# Mutating a nanobody against a bacterial DUF2188 domain-containing protein

The target, a bacterial DUF2188 domain-containing protein: MEIVEIHSRDFWFKIVEFLQQNWALINVDESHKATIYFISDTSKVFDKITYSSKDEARNALRRNGFRRFAEDKEAQKFIDPPRPPYKIGNHPNGPRSSSGKFWLS

The starting nanobody, numbered sequentially rather than by an antibody scheme: DVQLVESGGGVVQPGGSLRLSCVASGYTFSKLRLGWYRQAPGKEREKVAHIISPRYIDYADSAKGRFTISRDESKNTVYLQMNSLRPEDTAAYYCRARVPSTGREYWGQGTLVTVSS

All structures and binding changes described here were computed, and none was measured in an experiment.

## Design 1: Lys31His

Replacing Lys31 in the nanobody's CDR1 with histidine weakened predicted binding. The lysine had formed a salt bridge with target Asp80 and a hydrogen bond to the backbone of target Lys77. Histidine is shorter and mostly uncharged, so it probably could not maintain these interactions, although the mutant could not be placed reliably on the target.

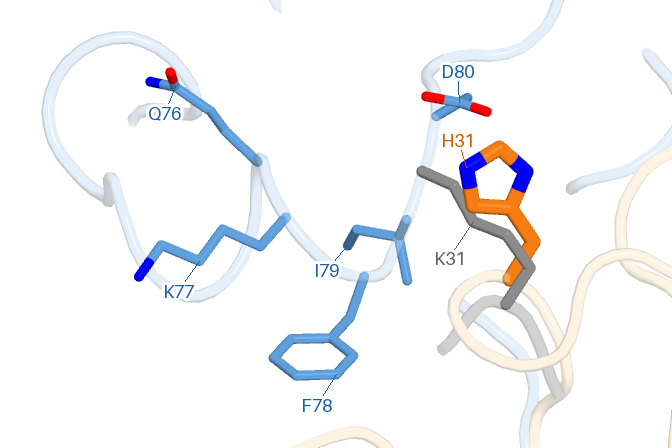
Lys31His is shown near target Lys77 and Asp80, with the old side chain in gray, the new one in orange and target residues in blue. Throughout, dashed lines are the polar contacts of just the one model drawn; the text follows the consensus of the predictions, so the two can differ.

## Design 2: Ser30Glu

Ser30Glu, also in CDR1, ranked worse than the parent sequence. The serine had only grazed target Lys77 and Phe78, and the mutant's binding geometry was uncertain. A glutamate near a lysine might seem favorable, so these contacts did not explain the loss.

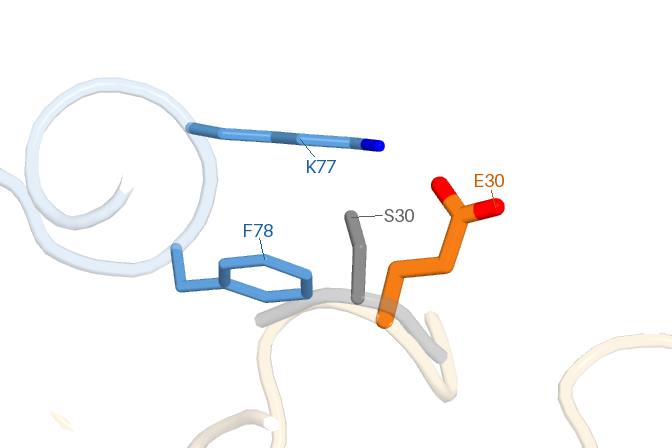
Ser30Glu is shown beside target Lys77 and Phe78.

## Design 3: His50Phe

The CDR2 mutation His50Phe gave a poorer predicted binder. Histidine had rested against Phe18 and Leu19 in a target loop. Phenylalanine would ordinarily suit such hydrophobic neighbors, yet no dependable complex emerged. The smaller size or polar nitrogens of the histidine ring may have mattered.

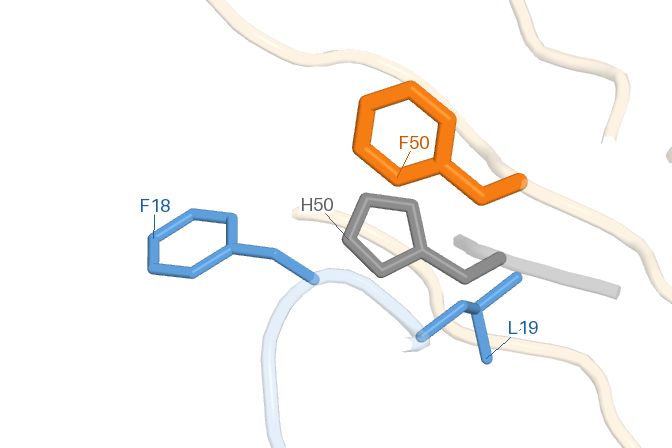
His50Phe is shown with target Phe18 and Leu19.

## Design 4: Ile51Leu

The predicted effect of Ile51Leu in CDR2 was negative. Isoleucine had made only marginal contact with target Leu19, and the mutant had no well-defined position on the target. Moving the side chain's branch point may have disturbed the nanobody's own packing, but the interface offered no direct explanation.

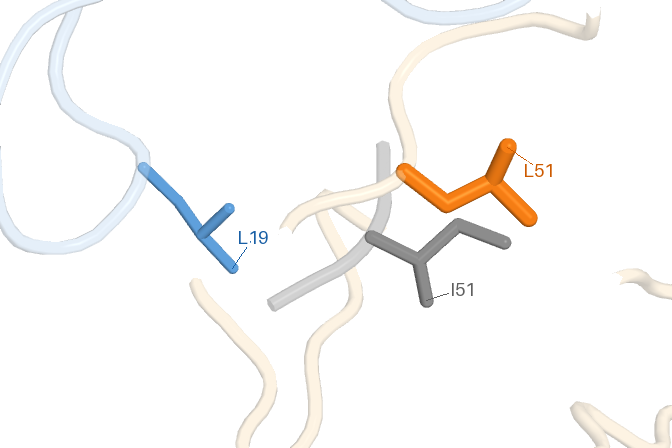
Ile51Leu is shown near target Leu19.

## Design 5: Lys31Ser

With Lys31Ser in CDR1, predicted binding was weaker. Serine can donate a hydrogen bond, but it lacks the reach and charge with which lysine had engaged the target's Lys77 backbone and Asp80. The modelled complex was unreliable, and the result suggested that polarity alone was insufficient here.

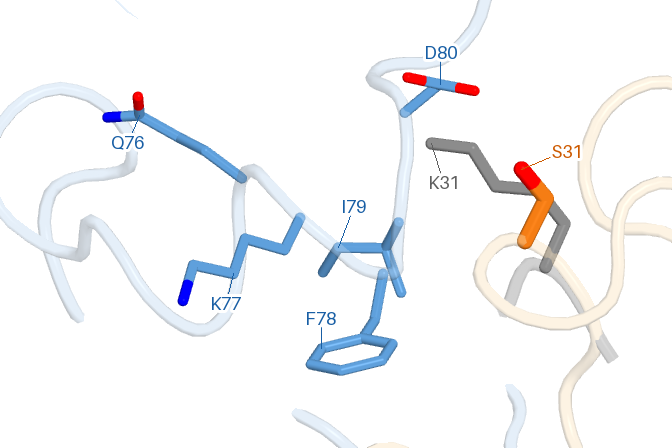
Lys31Ser is shown beside the target segment from Gln76 to Asp80.

## Design 6: Ser30Asp + Arg55Gln

Combining Ser30Asp in CDR1 with Arg55Gln in CDR2 produced a design that ranked worse. The nanobody's Ser30 had contributed little contact, whereas its Arg55 had formed salt bridges with target Asp72 and Glu74, besides packing and a backbone hydrogen bond with Glu74. Glutamine would relieve repulsion from nearby target Arg67 but forfeit the salt bridges. The mutant's placement was uncertain, and the two effects could not be separated.

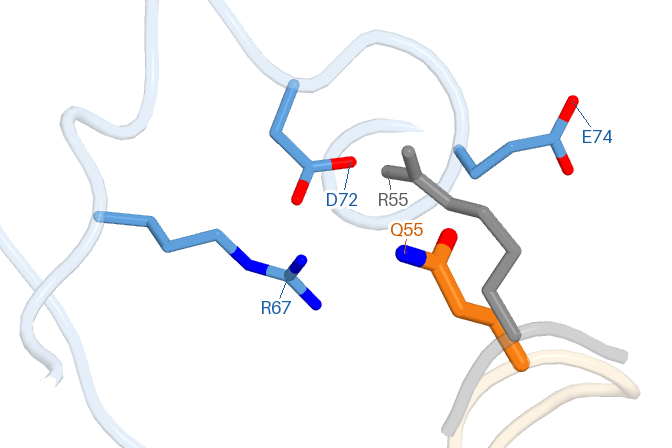
Arg55Gln is shown among target Arg67, Asp72 and Glu74.

## Design 7: Lys31Glu

Lys31Glu made the nanobody a poorer predicted binder. This CDR1 mutation reversed the charge that had paired with target Asp80 and removed the amino group that had bonded to the backbone of target Lys77. Repulsion between the acidic groups was a plausible cause, though no trustworthy structure was available to support it.

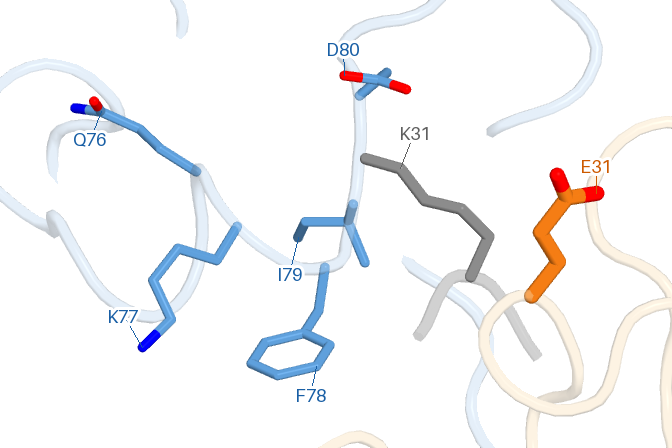
Lys31Glu is shown near target Lys77 and Asp80.

## Design 8: Lys31Ser + Ile52Leu

Predicted binding weakened when Lys31Ser in CDR1 was paired with Ile52Leu in CDR2. The first mutation gave up the salt bridge to target Asp80, and the second reshaped a side chain that had lain against Ile15 in a target strand. The resulting arrangement was unclear. Because Lys31Ser had already been unfavorable alone, the leucine could not be judged.

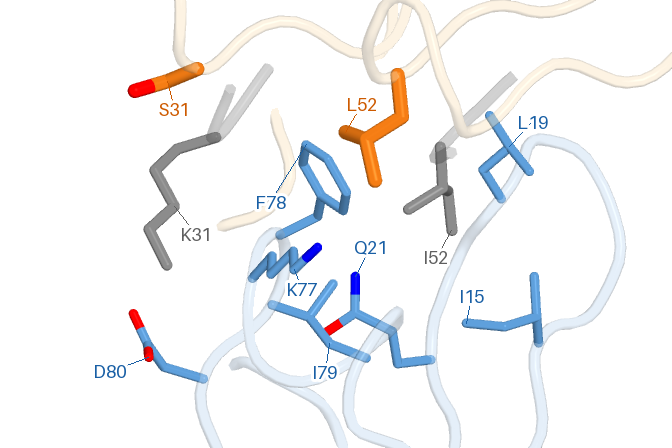
Lys31Ser and Ile52Leu are shown with target residues including Ile15, Lys77 and Asp80.

## Design 9: Ile52Lys

On its own, the CDR2 mutation Ile52Lys ranked worse. It put a flexible, charged side chain where isoleucine had made a hydrophobic contact with target Ile15. Losing that compact fit, perhaps with the added cost of burying a charge, could account for the result, but the mutant's orientation remained unresolved.

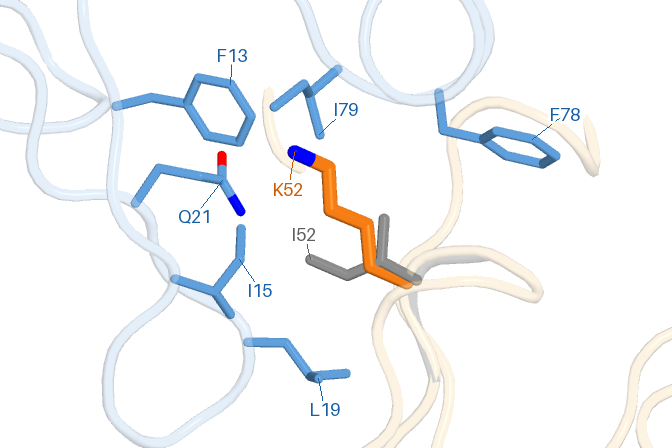
Ile52Lys, overlaid on the parent's pose, is shown near target Phe13, Ile15 and Leu19.

## Design 10: Pro54Glu

Pro54Glu in CDR2 had a negative predicted effect. Proline had just brushed Glu74 in a target helix, and no convincing complex was obtained with glutamate. The mutation may have brought like charges together, loosened a loop that proline had restrained, or both.

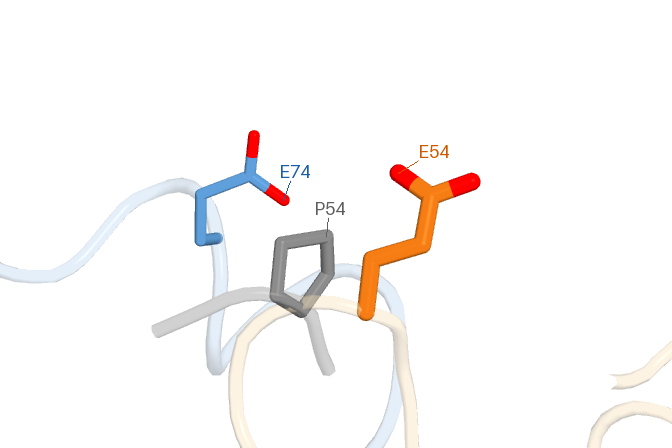
Pro54Glu is shown next to target Glu74.

## Design 11: Ile52Met

The nanobody carrying Ile52Met in CDR2 was a poorer predicted binder. Methionine preserved the hydrophobic character of the residue facing target Ile15, yet the mutant could not be positioned with confidence. Since lysine had also been unfavorable, isoleucine's short, branched shape seemed to matter as well as its lack of charge.

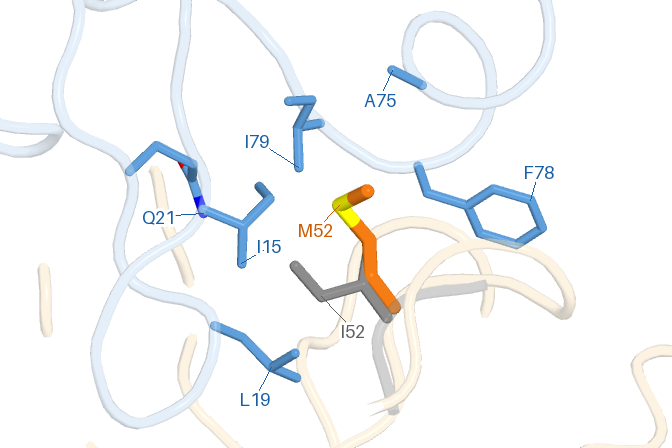
Ile52Met is shown with target residues including Ile15, Leu19 and Ile79.

## Design 12: Ser30Pro

Ser30Pro in CDR1 strengthened predicted binding and was carried into the new parent sequence. Like serine, proline touched target Lys77 and Phe78 only lightly, and the contact changes lay elsewhere. Nanobody Lys31 gained packing against target Ile79, and nanobody Asp58 against target Leu19. The nanobody's Arg33 moved its hydrogen bond from the backbone of target Phe78 to that of Phe18 and lost contact with target Ile79, while its Ser53 lost a hydrogen bond to target Glu74.

Proline restricts backbone rotation, so it may have favored a CDR1 shape that seated the nanobody better, something glutamate had no comparable means of doing.

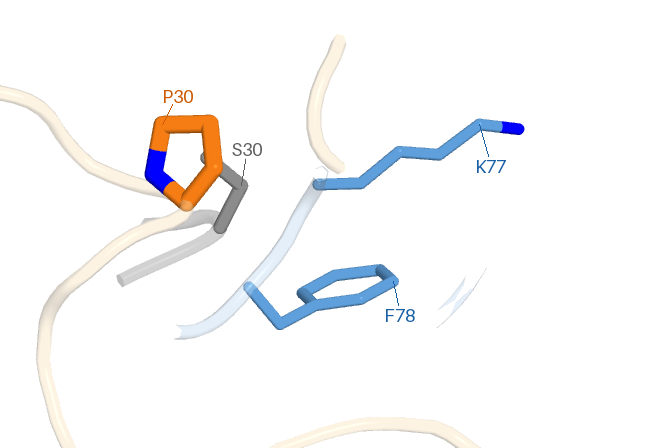
Ser30Pro is shown beside target Lys77 and Phe78.

## Design 13: Lys31Asp + Asp58Ser

Lys31Asp in CDR1 together with Asp58Ser in CDR2 ranked far worse than the new parent sequence. In that parent, the lysine had lain along target residues Lys77 to Asp80, hydrogen bonding to the Gln76 and Lys77 backbone and pairing with Asp80. Nanobody Asp58 had leaned on target Leu19. The mutant had no reliable binding geometry. Charge reversal was a likely contributor, given Lys31Glu, but the serine's share was unknown.

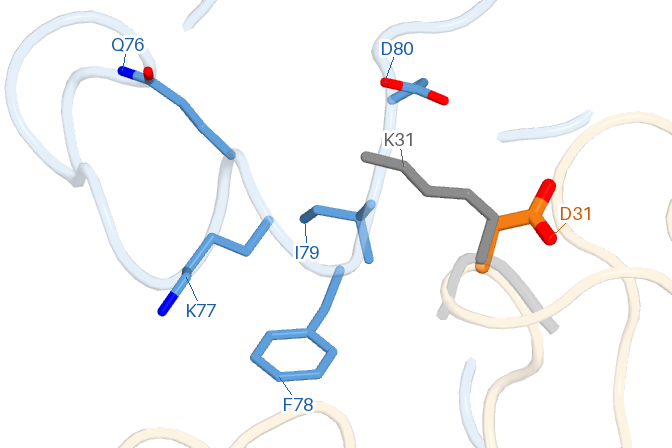
Lys31Asp is shown beside target residues Gln76 to Asp80.

## Design 14: Tyr56Trp

Tyr56Trp in CDR2 yielded a better predicted binder and joined Ser30Pro in the parent sequence. In the preceding parent, tyrosine had packed only against target Ile15. Tryptophan retained that contact and also reached target Phe13, Ala75 and Ile79. Its larger ring system probably covered this hydrophobic patch more completely, shielding more of it from water.

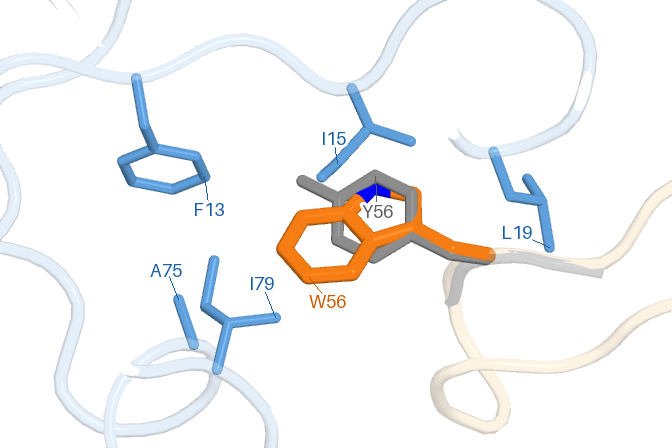
Tyr56Trp is shown among target Phe13, Ile15, Ala75 and Ile79.

## Design 15: His50Phe

Introduced into the updated parent sequence, His50Phe in CDR2 ranked worse. Histidine had contacted target Leu19, whereas phenylalanine contacted both Leu19 and Phe18, and nanobody Arg33 gained a hydrogen bond to the Leu19 backbone. The contacts therefore did not explain the decline. Phenylalanine had now been unfavorable in both backgrounds, and added contacts were no guarantee of stronger predicted binding.

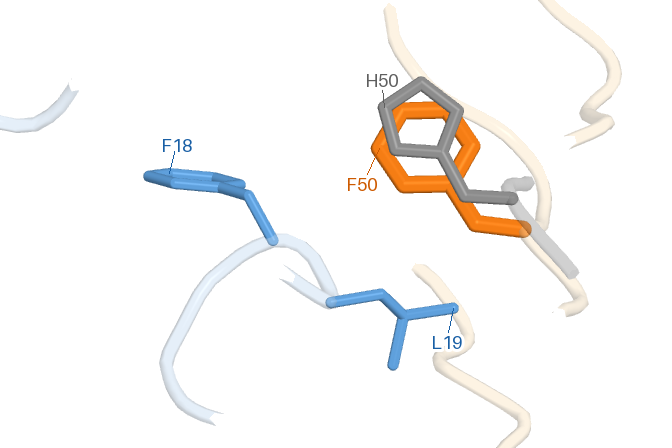
His50Phe is shown against target Phe18 and Leu19.

## Design 16: Ser53Asp + Ile57Val

The predicted effect of the CDR2 pair Ser53Asp + Ile57Val was strongly negative. The serine had sat against target Phe78, while the isoleucine had scarcely reached target Leu19. A carboxylate pressed against an aromatic ring could be costly, but the mutant's placement was doubtful and neither mutation was tested alone.

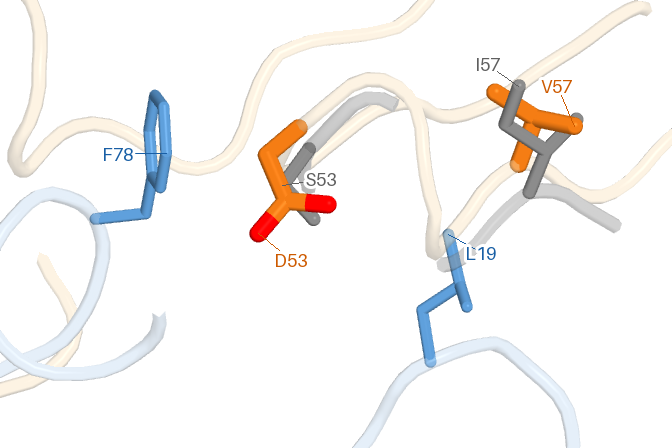
Ser53Asp and Ile57Val are shown with target Phe78 and Leu19.

## Design 17: Lys31Val

Predicted binding was much weaker with Lys31Val in CDR1. Lysine had stretched along target Lys77 to Asp80, with hydrogen bonds to the Gln76 and Ile79 backbone and a salt bridge to Asp80. Valine kept only glancing contact with target Phe78 and Asp80. Taken with the other replacements, this suggested that the position needed both a long side chain and a positively charged tip.

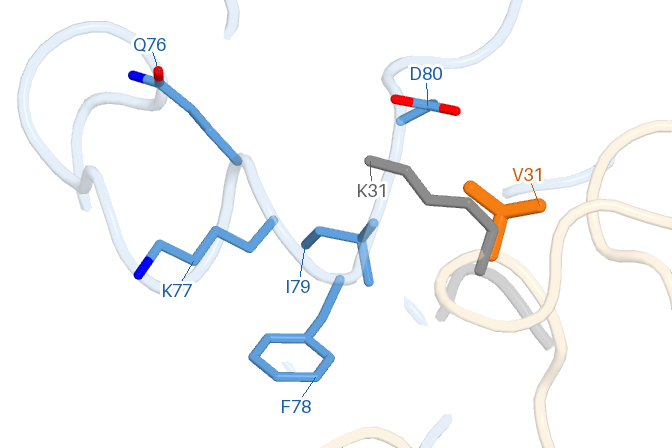
Lys31Val is shown alongside target residues Gln76 to Asp80.

## Design 18: Arg33Gln + Arg98Ala

Arg33Gln in CDR1 combined with Arg98Ala in CDR3 ranked far better, and both mutations were kept. Nanobody Arg33 had hydrogen bonded to the backbone of target Phe18. Glutamine instead packed against Phe18 and hydrogen bonded to target Gln21 and the Leu19 backbone. Nanobody Arg98 had formed a salt bridge with target Asp41, which alanine exchanged for packing against target Phe18 and Leu19.

Elsewhere, the nanobody's Pro30 settled against target Phe78, its Lys31 regained a hydrogen bond to the target's Lys77 backbone, and its His50 shifted from target Leu19 to Phe18. Packing was lost between nanobody Lys31 and target Ile79, and between nanobody Ile52 and target Leu19. Replacing the bulky, charged arginines may have let the target's hydrophobic loop fit more closely, although neither mutation could be credited individually.

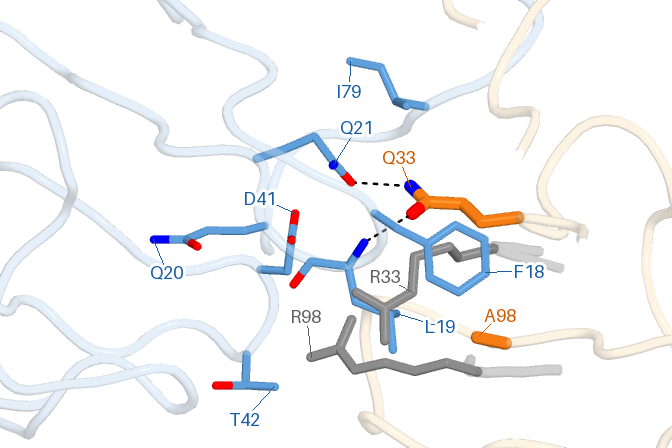
Arg33Gln and Arg98Ala are shown with target residues including Phe18, Leu19, Gln21 and Asp41.

## The resulting nanobody

The best design carried Ser30Pro + Arg33Gln + Tyr56Trp + Arg98Ala. It ranked far better than the starting nanobody, and its interface was predicted with confidence.

Its sequence was: DVQLVESGGGVVQPGGSLRLSCVASGYTFPKLQLGWYRQAPGKEREKVAHIISPRWIDYADSAKGRFTISRDESKNTVYLQMNSLRPEDTAAYYCRAAVPSTGREYWGQGTLVTVSS

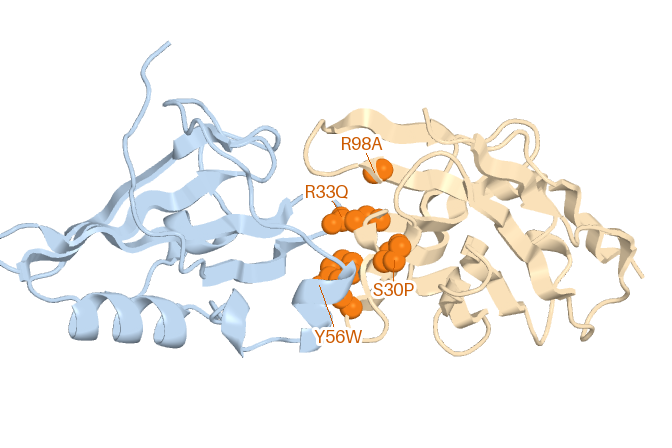
The whole final complex is shown with the target in pale blue, the nanobody in pale orange and the mutated side chains as orange spheres.

## What this target wants from a binder

The predictions favored a long, positively charged side chain at nanobody position 31, where lysine bonded to the backbone of target Gln76, Lys77 and Ile79 and paired with Asp80. Next to it, target Phe78 was surrounded by the nanobody's Pro30, Ser53 and Pro54 and its framework residues Arg71 and Glu73. Nanobody Arg55 lay against target Glu74, although its initial salt bridges were absent from the final complex.

At the target's Phe18 and Leu19, the predictions favored a neutral hydrogen-bonding glutamine at nanobody position 33 together with a small alanine at 98. The nanobody's His50, Arg96 and Pro100 completed the packing around this loop. Position 56 suited a large aromatic residue, with tryptophan finally resting on Ile15 and Glu17 in the target strand. The native isoleucines were preferred at nanobody positions 51 and 52.

The changes to avoid, according to the predictions, were shorter, neutral or acidic residues at nanobody position 31, phenylalanine at 50, and long unbranched side chains at 52. Every design that added an acidic residue at position 30, 31, 53 or 54 also ranked worse, though some carried a second mutation and none gave a reliable structure to show why.